# Designing an antibody Fv against a DUF2789 domain-containing protein

How can an antibody grip a surface where oily side chains lie among acidic ones? Covering nonpolar groups is generally favorable, but covering a carboxylate or a backbone amide strips away water that a new partner must replace. This site on a DUF2789 domain-containing protein from Gammaproteobacteria poses that problem, with leucine, phenylalanine, proline and glutamate spread over helices and loops.

Target sequence: MLGDIEYNINELFKQLGLECSDEAVDTFIKANQLPEEVKLVEAPFWTEQQRAFLKEEYKLDAVWTGPIDELNSRLHSDNMQN

Starting Fv: VH: QVQLLESGAELARPGASVKLSCKASGYSFTAFEMQWVRQRPGQGLEWIGAIYPGNGDTRYSQKFKGKATLTADTSSSTASMQLSSLASEDSAVYYCARGWLFMDYWGQGTSVTVSS VL: DIQMTQSPSSLSASLGGKVTITCKANQDIKKILAWYQHKPGKGPRLLIYYASRLQSGISSRFSGSGSGRDYSFSISNLEPEDAATYYCLQAYELPYTFGGGTKLEIK

This is the structural model for those sequences.
């Protein structure tokens, strides 16, 4: 781990209680593409605890805003292939 | 390649419990949730709940809280549903299905019959 | 709970024809809707997800569209194996709920 501990998408998945390897992250993102109308925190597959983490850490903890923004972008990537 | 093999038909008495199993193969068991759906005789499909095998987190339809208990065993790649306090309305075909939102692969179904 | 009103409940159609089935939600479900084919003795089969995306390995004779509360599913160039019951599913909000189903007979 480099100096600021790796606050990356893999660590985000670990915090969410999900399998967090690169392969698992890619599989999740491919399987769960969201329509334009659905924001990340609105996605129905989150538990109450996962949703709360995403909401609160986005507001309160700048180190998670980057990985959360990355996840949101990647979960909407199929919308650009129309 | 992806296969979900469900356990065999169950015949149970009212008040008993049964445990249905769903053995997964052909994919990483912890890469997806496992969901459960039932179909009562002459009825449509009804969602029961889901489990994430990676950490055991569950989500249930409120209707099935207390009725269904979902578990997963990663060493055997097997998801299970226990149905408790069985009554005649619990007679149905029960399906397991893989997927976070949409269920892309399904088992063949397990028939449960509750009779006096 | 979100209610999905699926129409019609049954229909008959000729080989080579086209059919359209609808589902209406009682609230906006933001295209988080799938269509399934179910034949007796088998598990359901995913055909369409996110209202309009064709599942891998599924014939392009199947299609879906819609947004908001109103969704449509069509099968073109009907074949004998299309005889089945079709269900929509919303997965926008727990509990996920299915439409009542449409039994398609090929005459």
């Amino acid at each position: 781990m480099l100096g600021d501990i790796e606050y990356n998408i893999n660590e985000l998945f670990k915090q969410l209680g999900l399998e967090c390897s690169d392969e698992a992250v890619d599989t999740f993102i491919k399987a769960n593409q969201l329509p334009e109308e659905v924001k990340l925190v609105e996605a129905p597959f989150w538990t109450e605890q996962q949703r709360a983490f995403l909401k609160e850490e986005y507001k309160l903890d700048a180190v998670w805003t980057g990985p959360i923004d990355e996840l949101n972008s990647r979960l909407h990537s199929d919308n650009m292939q129309n | 390649q992806v296969q979900l093999l469900e356990s065999g038909a169950e015949l149970a008495r009212p008040g008993a419990s049964v445990k249905l199993s769903c053995k997964a193969s052909g994919y990483s068991f912890t890469a997806f949730e496992m969901q459960w759906v039932r179909q009562r005789p002459g009825q449509g499909l009804e969602w029961i709940g889901a489990i994430y095998p990676g950490n055991g987190d569950t989500r249930y339809s409120q209707k099935f809280k207390g009725k269904a208990t979902l578990t997963a065993d990663t060493s055997s790649s097997t998801a299970s549903m226990q149905l408790s306090s069985l009554a005649s309305e619990d007679s149905a075909v029960y399906y397991c299905a893989r997927g976070w939102l949409f269920m892309d692969y399904w088992g063949q179904g397990t028939s449960v019959t509750v009779s006096s | 709970d979100i209610q999905m009103t699926q129409s019609p409940s049954s229909l008959s159609a000729s080989l080579g024809g086209k059919v359209t089935i609808t589902c209406k939600a009682n609230q906006d479900i933001k295209k988080i809707l799938a269509w399934y084919q179910h034949k007796p003795g088998k598990g359901p089969r995913l055909l369409i997800y996110y209202a309009s995306r064709l599942q891998s390995g599924i014939s392009s004779r199947f299609s879906g569209s819609g947004s908001g509360r109103d969704y449509s599913f069509s099968i073109s160039n009907l074949e004998p194996e299309d005889a089945a019951t079709y269900y929509c599913l919303q997965a926008y909000e727990l509990p996920y709920t299915f439409g009542g189903g449409t039994k398609l007979e090929i005459k």

HC and LC mark the antibody's heavy and light chains, and numbering is sequential along each chain. All structures and effects on binding described here are computed by a structure prediction model, and none is measured. Each variant is made from, and compared with, the baseline, meaning the best design so far.

## LC K30Y

Problem: What happens when tyrosine replaces LC Lys30 in CDR-L1?

Solution: The variant ranks lower, and the starting design remains the baseline. LC Lys30 rests against target Val38 and forms a salt bridge with target Glu42, whereas the tyrosine cannot be placed with confidence. Losing the positive charge beside an acidic residue is a plausible cause.

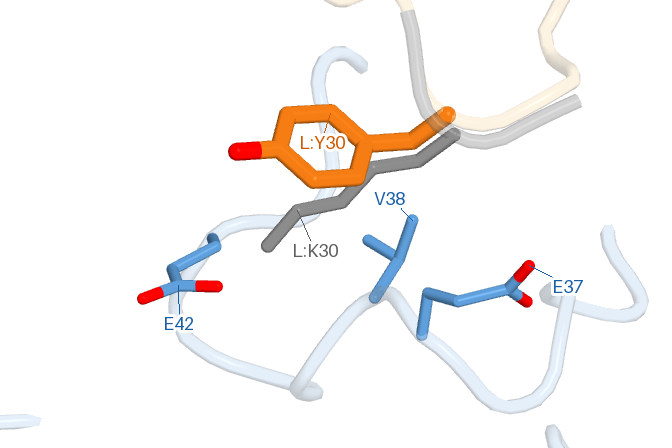
LC K30Y, with the old side chain in gray, the new one in orange, and target Glu37, Val38 and Glu42 in blue. Throughout, dashed lines are the polar contacts of just the one model drawn; the description keeps to bonds found in a majority of the models.

## HC L101A

Problem: How does the design fare with HC Leu101, in CDR-H3, shortened to alanine?

Solution: The substitution is a predicted gain and enters the baseline. Leucine touches target Pro44 and Phe45, while alanine reaches only Pro44. Elsewhere, LC Tyr96 gains a hydrogen bond to the backbone of target Pro44, and LC Tyr50 loses one to the backbone of target Gln33. The smaller side chain may let this target loop settle more comfortably against the antibody.

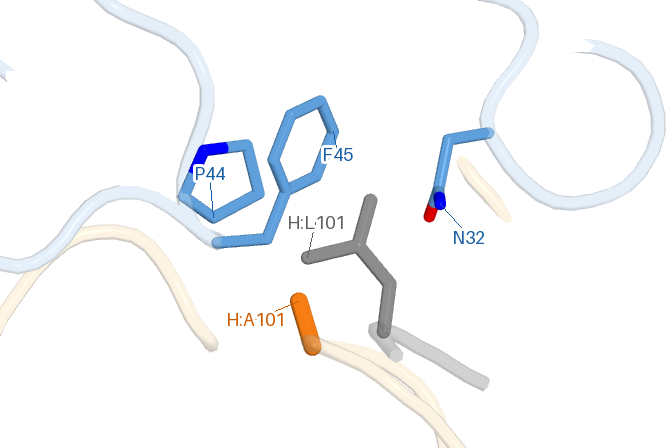
HC L101A with target Asn32, Pro44 and Phe45.

## LC Y50H

Problem: What follows from placing histidine at LC Tyr50 in CDR-L2?

Solution: The predicted loss is large, so tyrosine stays. In the baseline it lies against target Leu34, Pro35 and Pro44, but the position of histidine is uncertain. A smaller, more polar ring is probably a poorer cover for these nonpolar residues, especially as prolines pair well with the face of a tyrosine.

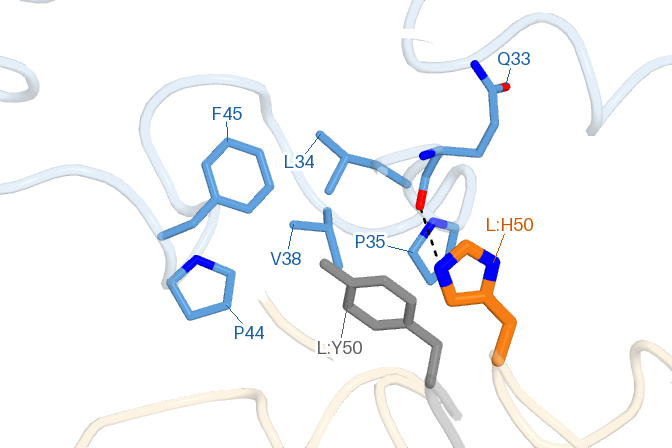
LC Y50H with target Gln33, Leu34, Pro35, Val38, Pro44 and Phe45.

## HC N55L

Problem: What is the effect of exchanging HC Asn55, in CDR-H2, for leucine?

Solution: This variant is far inferior by the score and is set aside. Asparagine forms a hydrogen bond to the backbone of target Gly17, and no reliable placement emerges for leucine. The two are similar in size, but leucine's side chain cannot hydrogen bond, which suggests that this stretch of backbone needs a polar partner.

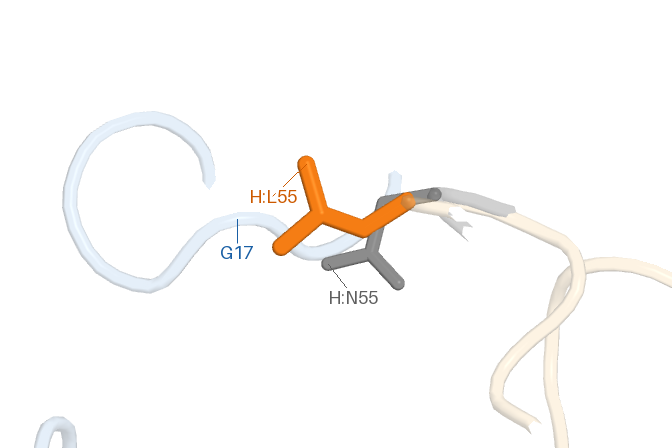
HC N55L with target Gly17.

## HC Y52F

Problem: How does phenylalanine compare with HC Tyr52 in CDR-H2?

Solution: It is predicted to be strongly deleterious, leaving the baseline unchanged. Tyrosine both leans on target Leu18 and hydrogen bonds to the backbone of target Glu19. Phenylalanine has no well-defined position in the model. Since it lacks only the hydroxyl, the missing hydrogen bond is the likeliest explanation.

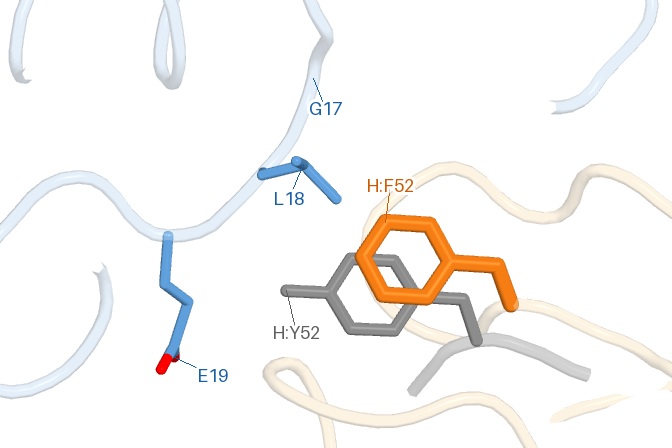
HC Y52F with target Gly17, Leu18 and Glu19.

## HC A31F

Problem: What happens when HC Ala31, in CDR-H1, grows into phenylalanine?

Solution: The variant ranks higher and becomes the baseline, which now carries HC L101A + A31F. Alanine only grazes target Thr27, whereas the ring spreads across target Glu19, Glu23, Ala24 and Thr27. It probably helps by covering a mostly helical patch that alanine leaves open. Even glutamate and threonine offer nonpolar carbons on which a ring can rest.

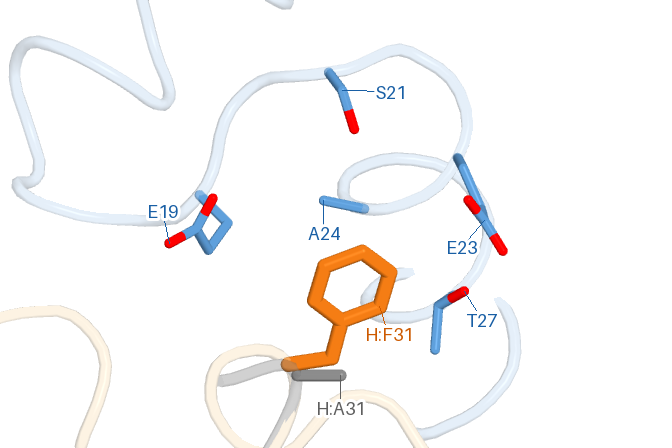
HC A31F with target Glu19, Ser21, Glu23, Ala24 and Thr27.

## LC E93D

Problem: What comes of shortening LC Glu93, in CDR-L3, to aspartate?

Solution: The change is predicted to be about neutral, and the baseline keeps glutamate. Neither residue makes a lasting contact with the target. With the charge preserved and no partner to lose, one less methylene appears to matter little.

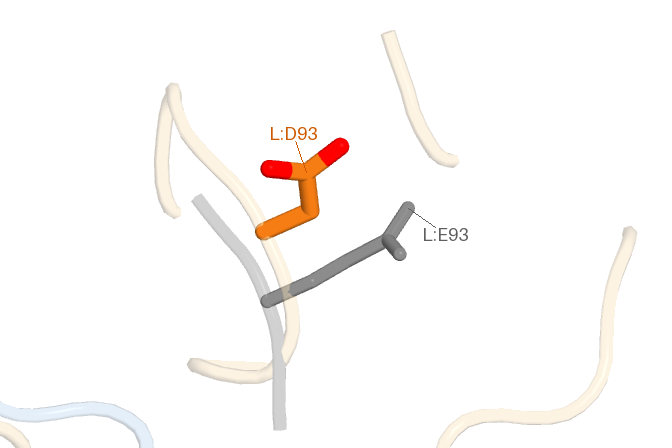
LC E93D, with no target residue near enough to be drawn.

## HC Y52L

Problem: How does the design respond to an aliphatic leucine in place of HC Tyr52?

Solution: The result is a predicted loss, and tyrosine is retained. Its contact with target Leu18 and its hydrogen bond to the backbone of target Glu19 give way to a faint touch on Gly17 and Leu18. Together with HC Y52F, this suggests that hydrophobicity alone does not serve here, and that the position needs a hydroxyl held at tyrosine's reach.

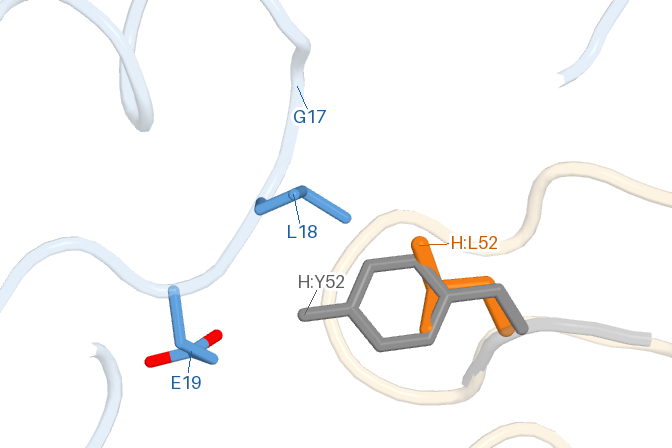
HC Y52L with target Gly17, Leu18 and Glu19.

## HC W100L

Problem: What does leucine do in place of HC Trp100 in CDR-H3?

Solution: The variant ranks far lower and is dropped. Tryptophan spans target Leu18, Phe28, Asn32 and Phe45. Leucine keeps the others but misses Leu18, and HC Thr30 also loses its hydrogen bond to target Glu19. The broad indole seems to link parts of this largely hydrophobic patch that a smaller side chain cannot bridge.

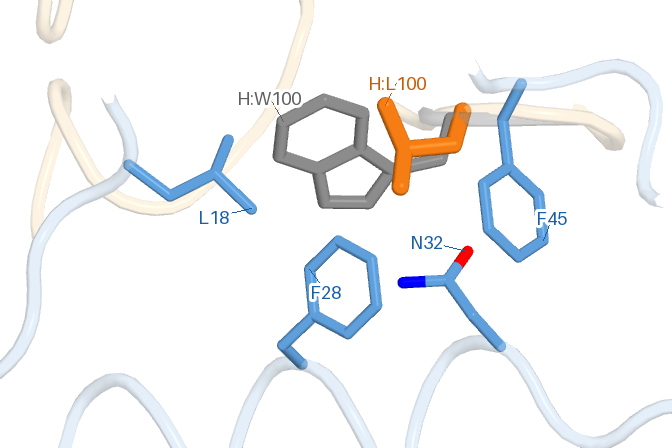
HC W100L with target Leu18, Phe28, Asn32 and Phe45.

## HC W100Y

Problem: What if HC Trp100 becomes another aromatic residue, tyrosine?

Solution: Tyrosine is inferior by the score, so tryptophan stays. The new ring meets target Phe28 and Phe45 but gives up Leu18 and Asn32. The predicted loss is milder than with leucine, hinting that an aromatic face has value. Both replacements miss target Leu18, however, which points to the full size of the indole as important.

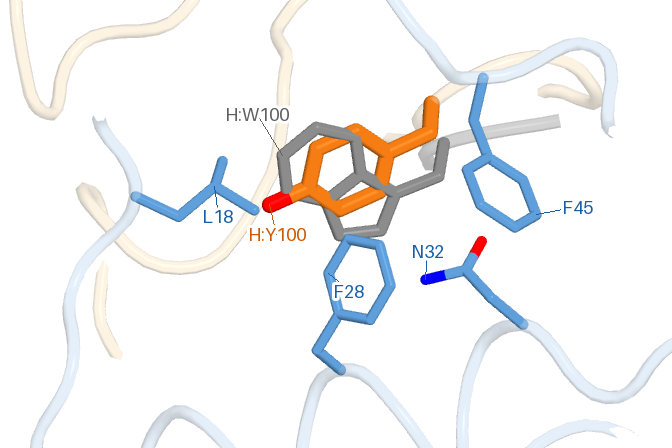
HC W100Y with target Leu18, Phe28, Asn32 and Phe45.

## LC I32V

Problem: What is the effect of trimming LC Ile32, in CDR-L1, to valine?

Solution: The variant ranks about level with the baseline, which retains isoleucine. Isoleucine contacts target Val38 and Pro44, while valine holds only Pro44. LC Arg53 also loses a hydrogen bond to target Asn79. These lost interactions apparently contribute little in this setting.

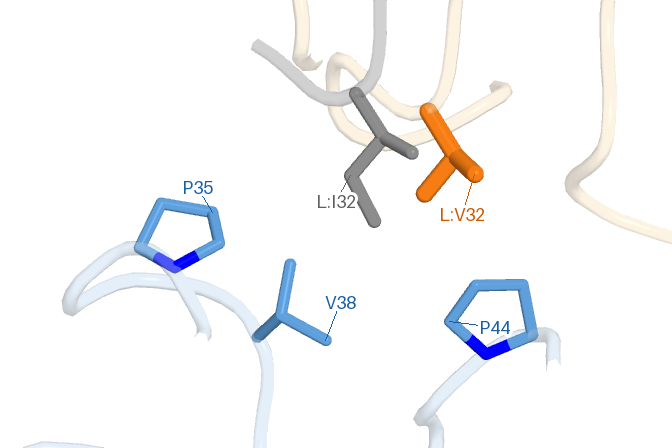
LC I32V with target Pro35, Val38 and Pro44.

## HC G54F

Problem: What happens when HC Gly54, in CDR-H2, is replaced by phenylalanine?

Solution: The substitution is predicted to be beneficial and joins HC L101A + A31F in the baseline. Glycine hardly reaches target Glu19, whereas phenylalanine lies over both Leu18 and Glu19. Covering this loop is a likely source of the gain, although other contacts shift too. LC Tyr50 picks up target Val38 and Pro44, and LC Arg53 picks up target Pro35. Meanwhile, HC Thr30 loses its packing against target Glu19, and LC Ile32 parts from target Val38.

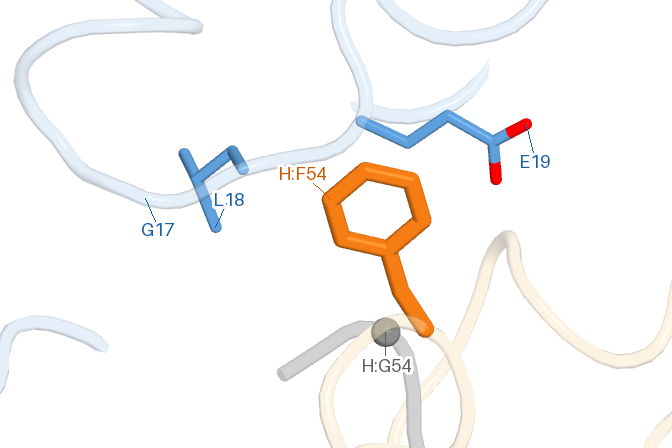
HC G54F with target Gly17, Leu18 and Glu19.

## HC F32E

Problem: How does glutamate fare in place of HC Phe32 in CDR-H1?

Solution: It brings a large predicted loss and is not carried forward. Phenylalanine sits against target Thr27 and Ala31 on a helix, while glutamate merely brushes that alanine. The lost nonpolar cover probably explains much of the result, and a negative charge may also be unwelcome near such an acidic target.

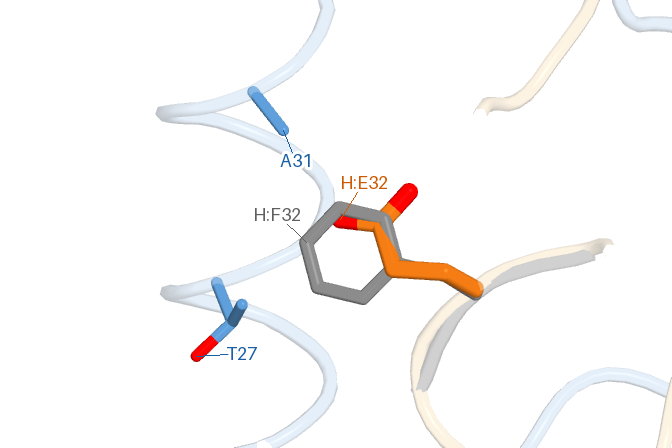
HC F32E with target Thr27 and Ala31.

## HC A101I

Problem: What follows when HC Ala101, in CDR-H3, is enlarged to isoleucine?

Solution: The variant ranks lower, and alanine remains. Isoleucine adds target Phe45 to alanine's contact with Pro44, and LC Ile32 regains target Val38. However, LC Tyr50 loses target Val38 and Pro44, and LC Arg53 loses target Pro35. Both leucine and isoleucine at this position reach Phe45 yet rank below alanine, so bulk here may disturb the seating of the neighboring loops.

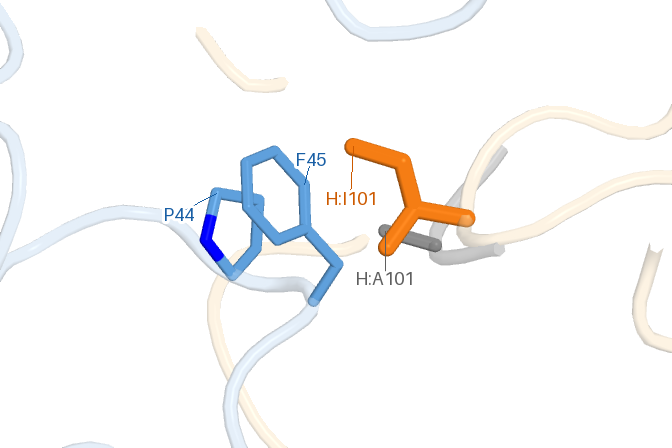
HC A101I with target Pro44 and Phe45.

## HC F54I

Problem: How does isoleucine compare with HC Phe54 in CDR-H2?

Solution: It is far inferior by the score, and the baseline keeps phenylalanine. The ring's contact with target Leu18 and Glu19 dwindles to a glancing touch on Gly17 and Glu19. Target Val38 passes from LC Tyr50 to LC Ile32, while LC Arg53 and LC Tyr96 gain hydrogen bonds to the backbones of target Gln33 and Pro44, respectively. These additions evidently do not compensate. A short, beta-branched side chain may lack the reach of the ring, or may fit this antibody loop poorly.

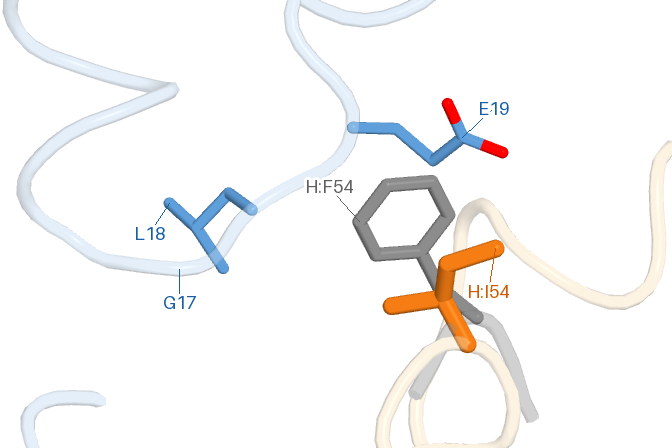
HC F54I with target Gly17, Leu18 and Glu19.

## HC A31F + G54F + L101A

The best design overall carries HC A31F + G54F + L101A with an unchanged light chain. It ranks far higher than the starting Fv, and its interface is predicted with confidence.

Final Fv: VH: QVQLLESGAELARPGASVKLSCKASGYSFTFFEMQWVRQRPGQGLEWIGAIYPFNGDTRYSQKFKGKATLTADTSSSTASMQLSSLASEDSAVYYCARGWAFMDYWGQGTSVTVSS VL: DIQMTQSPSSLSASLGGKVTITCKANQDIKKILAWYQHKPGKGPRLLIYYASRLQSGISSRFSGSGSGRDYSFSISNLEPEDAATYYCLQAYELPYTFGGGTKLEIK

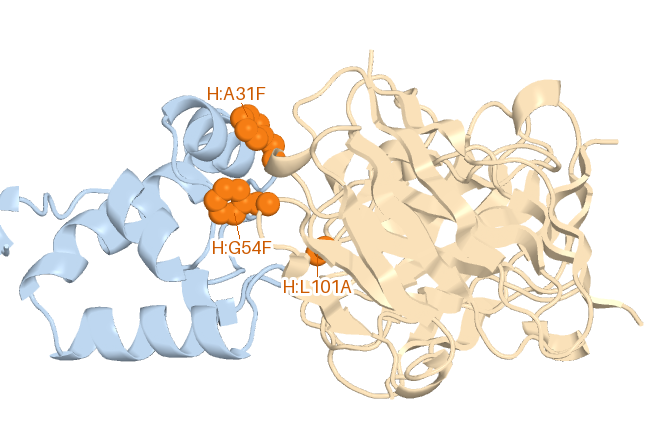
The whole final complex, with the target in pale blue, the antibody in pale orange, and the side chains from HC A31F + G54F + L101A as orange spheres.

## What does this target want from a binder?

The predictions favor broad aromatic side chains over the target's nonpolar surfaces. HC Trp100 spans the patch formed by target Leu18, Phe28 and Phe45, while HC Phe31 and Phe32 cover the helix around target Thr27. HC Phe54 lies over target Leu18 and Glu19, and LC Tyr50 meets target Pro35, Val38 and Pro44. At HC position 101, by contrast, a small alanine is preferred.

They also favor well-placed polar groups. HC Tyr52 and Asn55 hydrogen bond to the target backbone at Glu19 and Gly17, respectively. Lysine suits the acidic edge of the site: LC Lys31 pairs with target Glu37, though it is never varied, and LC Lys30 outranks tyrosine, though its initial salt bridge is not among the final contacts. Conservative substitutions at LC Ile32 and Glu93 make little predicted difference.

The changes to avoid, on these predictions, are removing the CDR-H2 groups that bond to the target backbone, replacing the interface aromatics with smaller or acidic residues, and adding aliphatic bulk at HC position 101.